# Mutating a nanobody against a Fusobacterium FMN-binding domain-containing protein

Target protein: MKKYLLVGMVVALSLLTACGKKDFSKMTFNDGEYQGHFDNDDKDHPSTADVVLTIQDGKIVACTAEFRDGKGNIKGDDYAKDAGEDKYMKAQIAVQGFSTYADKLVEVQDPNEVDAVSGATVSNKEFKEAVWNALEKAKK

Starting nanobody: EVQLVESGGGLVQPGRSLTLSCAASGFSISGYSMGWYRQAPGKQRELVAAINDVPTIYADSVKGRFTISRDNAKNSIYLQMNSLRPEDTALYYCAAWQFGSPYDYWGQGTQVTVSS

In silico complex, binder last:
Amino acid sequence: MKKYLLVGMVVALSLLTACGKKDFSKMTFNDGEYQGHFDNDDKDHPSTADVVLTIQDGKIVACTAEFRDGKGNIKGDDYAKDAGEDKYMKAQIAVQGFSTYADKLVEVQDPNEVDAVSGATVSNKEFKEAVWNALEKAKK
Amino acid sequence: EVQLVESGGGLVQPGRSLTLSCAASGFSISGYSMGWYRQAPGKQRELVAAINDVPTIYADSVKGRFTISRDNAKNSIYLQMNSLRPEDTALYYCAAWQFGSPYDYWGQGTQVTVSS
């Protein structure tokens, strides 16, 4: 009796986990433009990611992404330019890495398939969370 | 134990080429940004070249002469140094880092001397 209830709870938890783990293959989306946001509240290195998804015929046809530090500065071509050449070059190799995630999403569709670029693993997680935030708004 | 071990340094004449190698052990480089730094006597250490999976970045003083490359299967990075100049004389260090992490890994360095 108790073992079968645990199996039942595991199945129900698995269904909730599957929905929470975002099984892209079983989702359908309304067409439109959807914004997604994620706050990384890390005490030492807070940051944010924002995306805009364009959905046509149930598919992601465009994605833009913007990554910011805890002070709101955009992590773009000039990020960390005034922090000294070492920090600037380290920041820019990371920016080049995570700047690829938006186009990769359009290519692969499923956020689970957007693999992390070396040295941009934190931004990969932030990007995916922002995308799922947008997709939840689009979900039928 | 994490280690980065550089090799390939030496004394060369101006205009010649060298290839530096850096082998990592104790971790996989596939999760890291990698790069080459150099430090000449009395100078600050400077990042010369860096590589992620595909993107690379170079200091202006070496663009067109140096090429960084990465071989994840050998857990190594390389620096091809062409058209060497006396101002390239320095101790060259391999480094690994992740953006947003305070921890960098460093090698012990390999000396490159460019002299007539």

The site combined a helical stretch of the target, presenting Met89, Lys90 and Ile93, with a loop carrying Ser118 and Gly119. The binder's CDR1 met the loop, CDR2 spanned both features, and CDR3 and framework residues lay against the helix.

Each trial was compared with the reference, the best design up to that point. Numbering is sequential along each chain, and residues are the binder's unless assigned to the target. The structures and binding effects, however plausible, were computed rather than measured.

## Trial 1: Gly31 to Ser, Ser33 to Arg

With Gly31 changed to Ser and Ser33 to Arg, the nanobody was predicted to bind worse. Both original CDR1 residues had grazed target Ser118 and Gly119, whereas the variant could not be placed reliably. Arginine may have crowded the loop, although neither mutation was tested alone. Both were dropped.

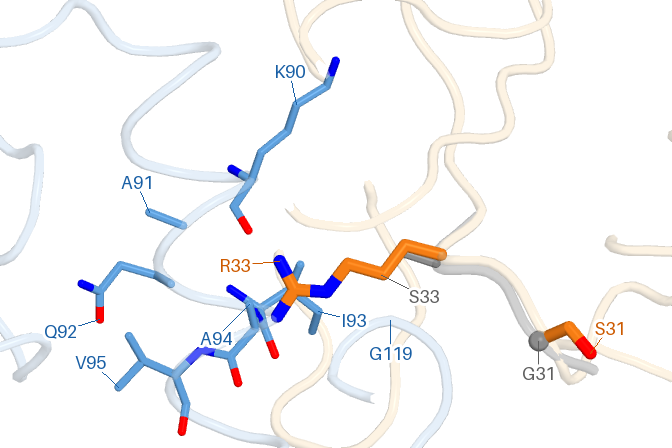
Gly31 to Ser and Ser33 to Arg, overlaid on the earlier pose near target Ile93 and Gly119, with old side chains gray, new ones orange and target residues blue. Throughout, dashed lines are the polar contacts of just the one model drawn; the discussion ignores those that don't recur across predictions.

## Trial 2: Gly31 to Thr, Ser33 to Ala

As for Gly31 to Thr with Ser33 to Ala, predicted binding was essentially unaffected. Thr31 formed a backbone hydrogen bond with target Gly119, and Ala33 kept serine's glancing contacts. Modest side chains apparently fitted here without net benefit, so the starting design remained the reference.

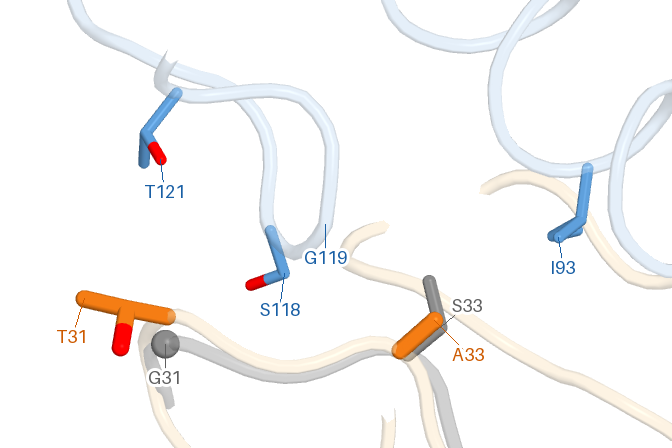
Gly31 to Thr and Ser33 to Ala, with target Ile93, Ser118 and Gly119.

## Trial 3: Ser101 to Leu

All told, the Ser101 to Leu variant was predicted to bind far more strongly. In CDR3, serine had lacked a steady partner, whereas leucine rested against target Val122. Phe99 also reached target Phe98, and framework Leu47 replaced Tyr37 at target Asp86. The gain may have reflected this wider adjustment as well as leucine's hydrophobic contact. The variant became the reference.

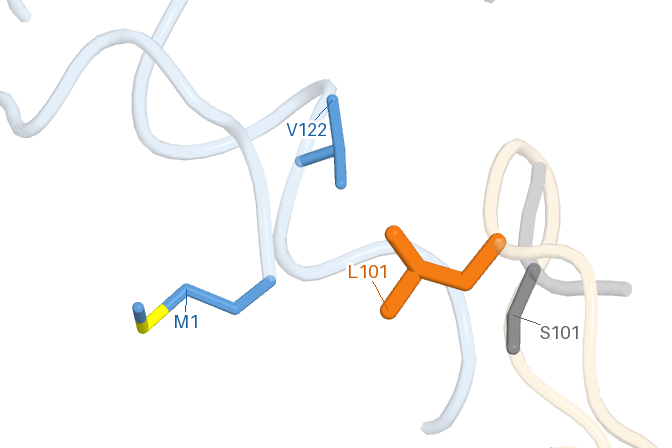
Ser101 to Leu, with target Val122.

## Trial 4: Ser33 to Ala, Gly100 to Tyr

The prediction placed Ser33 to Ala with Gly100 to Tyr far below the reference. Gly100 had skimmed target His45, and the variant had no dependable binding arrangement. Since Ala33 had been tolerated earlier, the likelier cause was a bulky ring replacing flexible glycine in CDR3. Neither mutation was kept.

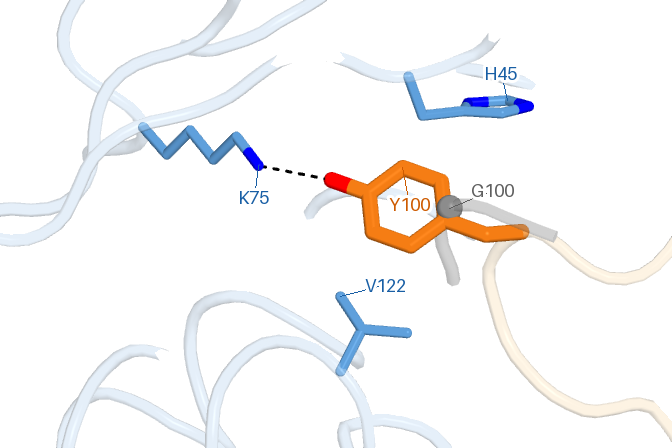
Gly100 to Tyr, with target His45, Lys75 and Val122.

## Trial 5: Ser30 to Arg, Trp97 to Val

Ser30 to Arg with Trp97 to Val was estimated to diminish binding greatly. Ser30's backbone had bonded to target Ser118, and Trp97 in CDR3 had lain against target Lys90. No convincing complex emerged, perhaps because valine could not cover lysine's long hydrocarbon stem as the broad indole had. The reference stood.

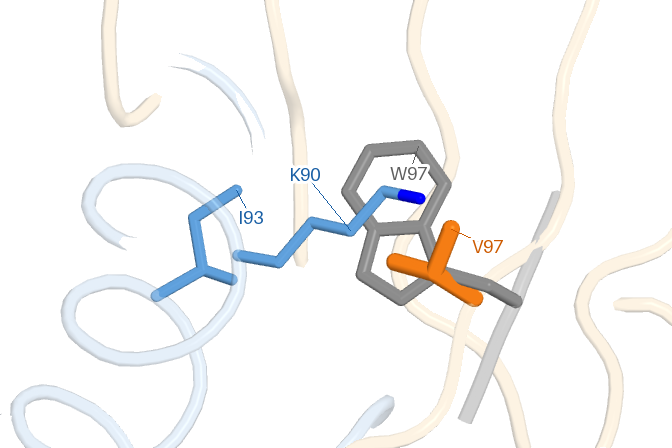
Trp97 to Val, with target Lys90 and Ile93.

## Trial 6: Leu101 to Ser, Tyr103 to Asn

The variant carrying Leu101 to Ser and Tyr103 to Asn was little different from the reference in computed binding. Contact with target Val122 disappeared, and position 103 had no steady partner before or after. A backbone hydrogen bond from Gly100 to target His45 may have compensated. Leu101 thus appeared dispensable in this setting, but the reference was retained.

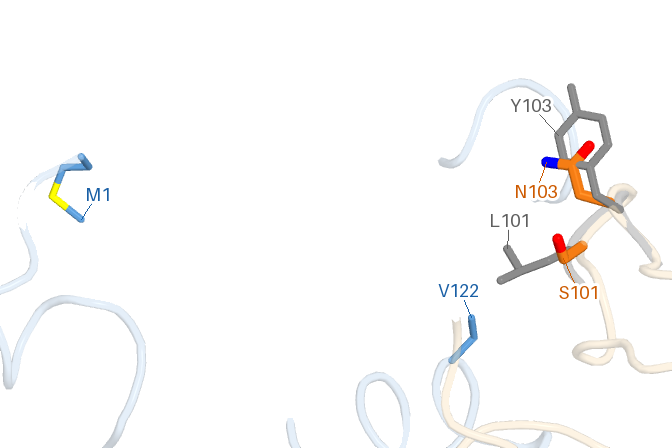
Leu101 to Ser and Tyr103 to Asn, with target Val122.

## Trial 7: Ser30 to Arg, Asp104 to Ser

With Ser30 to Arg and Asp104 to Ser in place, the nanobody was expected to bind about equally well. Arg30 preserved the backbone bond to target Ser118, suggesting that Val97 had caused the loss in trial 5. Ser104 gave up a salt bridge to target Lys90, which may have barely repaid the cost of shedding water. Neither mutation was adopted.

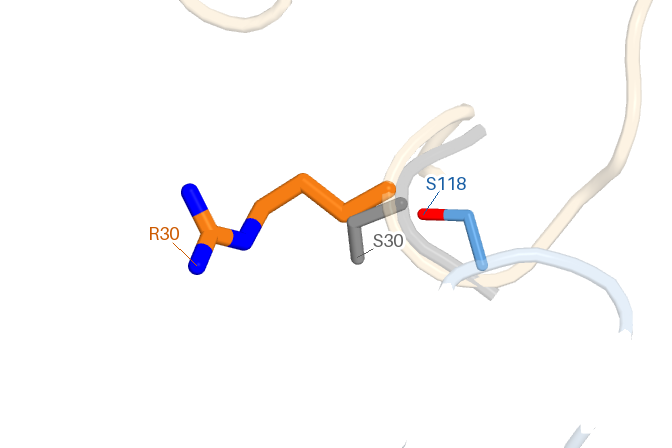
Ser30 to Arg, with target Ser118.

## Trial 8: Gly31 to Thr, Leu101 to Ser

In the case of Gly31 to Thr with Leu101 to Ser, modelled binding suffered. Position 31 kept its backbone bond to target Gly119, but contact with target Val122 was lost, and Tyr37 replaced Leu47 at target Asp86. This partial undoing of trial 3, without the extra bond seen in trial 6, may explain the decline. The pair was discarded.

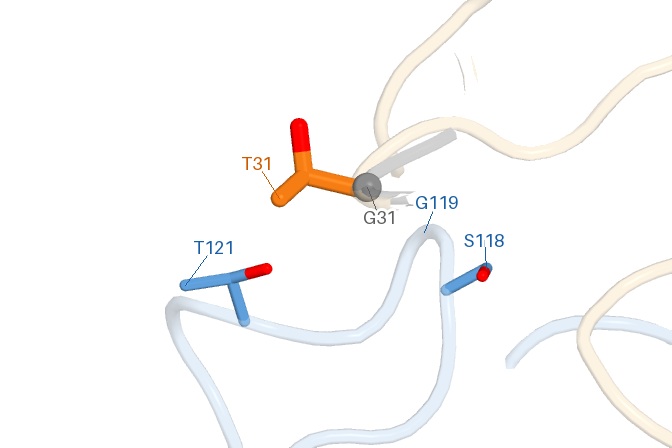
Gly31 to Thr, with target Ser118, Gly119 and Thr121.

## Trial 9: Pro55 to Ala, Ile57 to Leu

Overall, the variant with Pro55 to Ala and Ile57 to Leu was computed to bind much more strongly. In CDR2, Ala55 still met target Gln96, while Leu57 exchanged target Met89 for Gln92 and retained target Ile93, against which Ala50 now settled. Target Ser118 gained hydrogen bonds from Tyr32 and Ser33 and lost those from Ser30 and Asn52. Removing proline's ring and moving a side-chain branch may together have seated CDR2 better. Both mutations entered the reference.

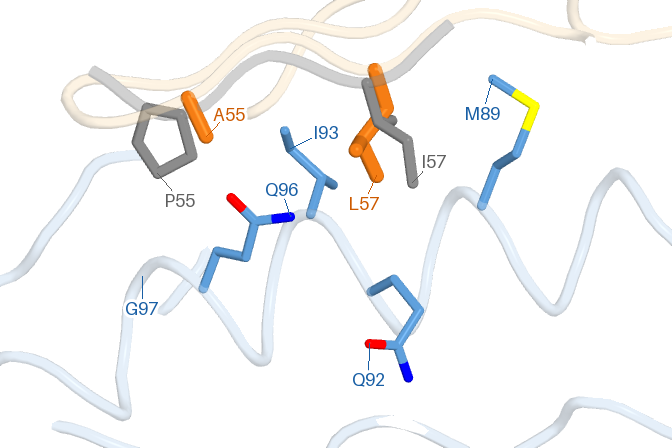
Pro55 to Ala and Ile57 to Leu, with target Met89, Gln92, Ile93 and Gln96.

## Trial 10: Leu57 to Tyr, Tyr103 to Leu

Calculation ranked Leu57 to Tyr with Tyr103 to Leu below the reference. Tyr57 lay against target Met89 and Gln92 but lost target Ile93, while position 103 remained without a steady contact. The aromatic ring probably fitted the helix less well than leucine. Neither mutation was carried forward.

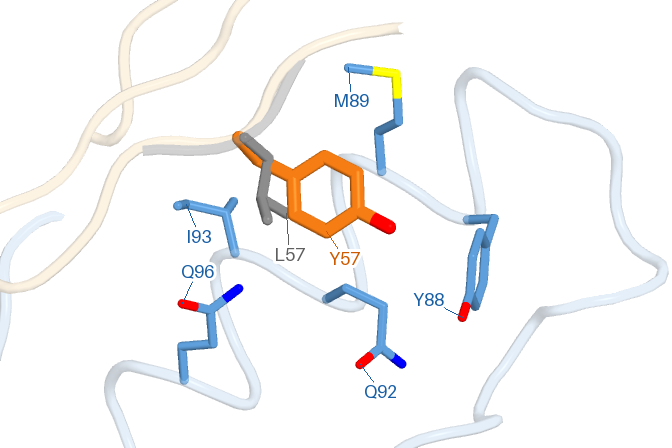
Leu57 to Tyr, with target Met89, Gln92 and Ile93.

## Trial 11: Phe99 to Leu

Phe99 to Leu was estimated to weaken binding. Leucine kept contact with target Ala91 and Ala94 but lost the target's aromatic Tyr79 and Phe98, along with the backbone bond to target Gly119. Neighbouring Gln98 also lost a hydrogen bond to target Thr121. The larger, flat ring seemed to fill this space better, and Phe99 stayed.

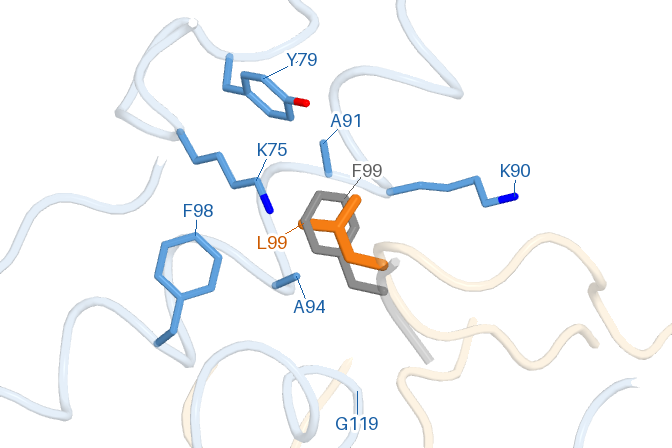
Phe99 to Leu, with target Tyr79, Ala91, Ala94 and Phe98.

## Trial 12: Gly31 to Pro, Tyr105 to Ile

The variant carrying Gly31 to Pro and Tyr105 to Ile was a stronger predicted binder than the reference, and replaced it. Pro31 kept the backbone bond to target Gly119, and neither residue at position 105 steadily touched the target. Proline may have stiffened CDR1, but the contacts did not explain the gain: Arg70 lost its bond to target Ser118, and Asp60 approached the like-charged target Glu85.

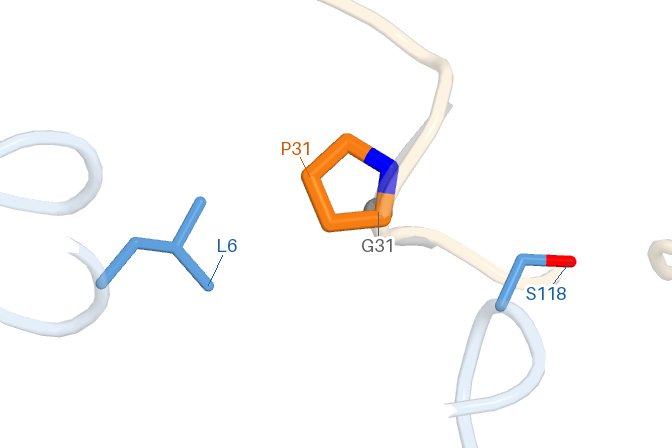
Gly31 to Pro, with target Leu6 and Ser118.

## Trial 13: Pro31 to Val, Asp53 to His

With Pro31 changed to Val and Asp53 to His, the nanobody was predicted to bind less well. Val31 preserved the bond to target Gly119. His53 stayed against target Val117 but lost aspartate's packing and side-chain-to-side-chain hydrogen bond with target Ser118. Losing either the compact acceptor or proline's rigidity could have been responsible. The reference was unchanged.

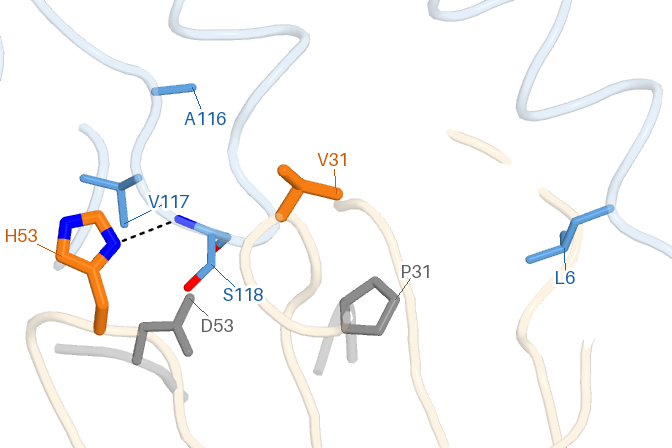
Pro31 to Val and Asp53 to His, with target Val117 and Ser118.

## Trial 14: Ala50 to Asp, Ile51 to Leu

For Ala50 to Asp with Ile51 to Leu, computed binding declined. Ala50 had packed against target Ile93, whereas aspartate only brushed it and target Lys90. Position 51 remained marginal. A charge beside a hydrophobic side chain was the likelier liability, and both CDR2 mutations were set aside.

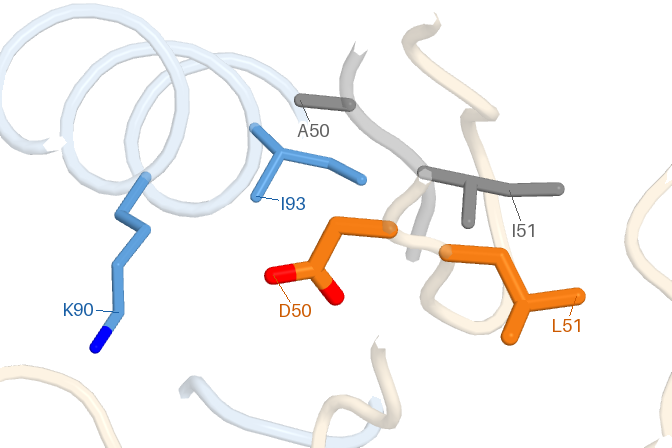
Ala50 to Asp and Ile51 to Leu, with target Lys90 and Ile93.

## Trial 15: Tyr58 to Phe

On balance, the Tyr58 to Phe variant was predicted to bind much as before. Either ring merely grazed target Met89, suggesting that the hydroxyl contributed little. Tyr58 was retained.

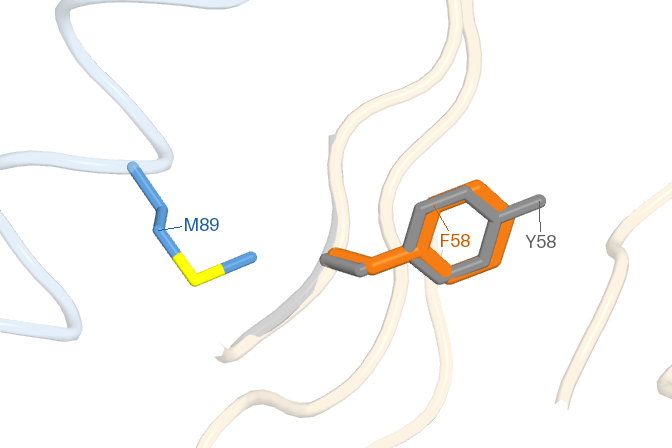
Tyr58 to Phe, with target Met89.

## Trial 16: Tyr32 to Thr, Val54 to Gln

The prediction put Tyr32 to Thr with Val54 to Gln below the reference. Thr32 turned a light contact with target Ser118 into a backbone hydrogen bond, and Gln54 reached target Gly97 and Thr100 while keeping target Val117. These added contacts did not explain the decline. Neither mutation was kept.

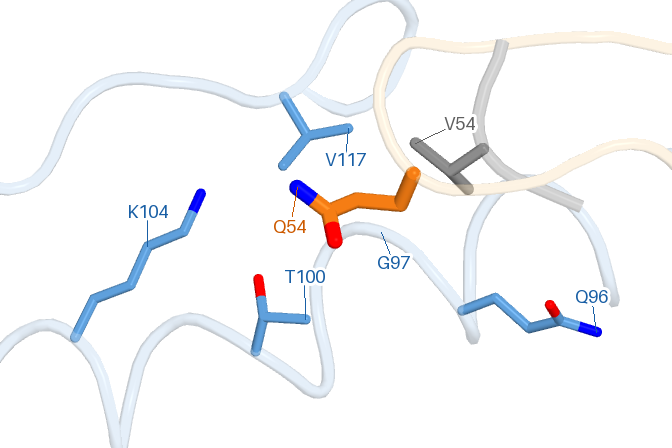
Val54 to Gln, with target Gly97, Thr100 and Val117.

## The resulting design

The best design came from trial 12. It carried Gly31 to Pro, Pro55 to Ala, Ile57 to Leu, Ser101 to Leu and Tyr105 to Ile, and was predicted to bind far better than the start, through a confidently modelled interface.

Final sequence: EVQLVESGGGLVQPGRSLTLSCAASGFSISPYSMGWYRQAPGKQRELVAAINDVATLYADSVKGRFTISRDNAKNSIYLQMNSLRPEDTALYYCAAWQFGLPYDIWGQGTQVTVSS

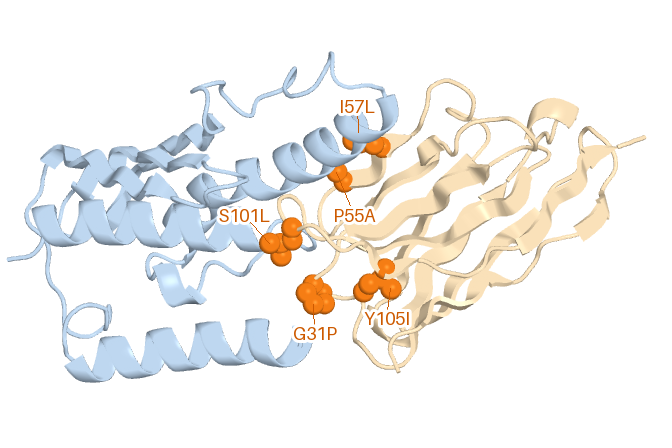
The final complex, with the target pale blue, the binder pale orange and side chains differing from the start as orange spheres.

## What this target wants from a binder

Along the target's helix, the predictions favored nonpolar side chains: aromatic Phe99 against target Ala91 and Ala94, probably Trp97 against target Lys90, and Ala50 and Leu57 around target Ile93. Leu57 helped in combination with Ala55. Leu101 beside target Val122 was favored, though not indispensable.

At the target's Val117 to Gly119 loop, they favored backbone hydrogen bonding and compact residues, namely Pro31 (introduced with Ile105), Ser33, Asp53 and Val54. The salt bridge from Asp104 appeared optional.

The predictions argued directly against leucine at 99. Paired mutations also suggested avoiding bulk at 33 and 100, a small residue at 97, negative charge at 50, histidine at 53 and tyrosine at 57.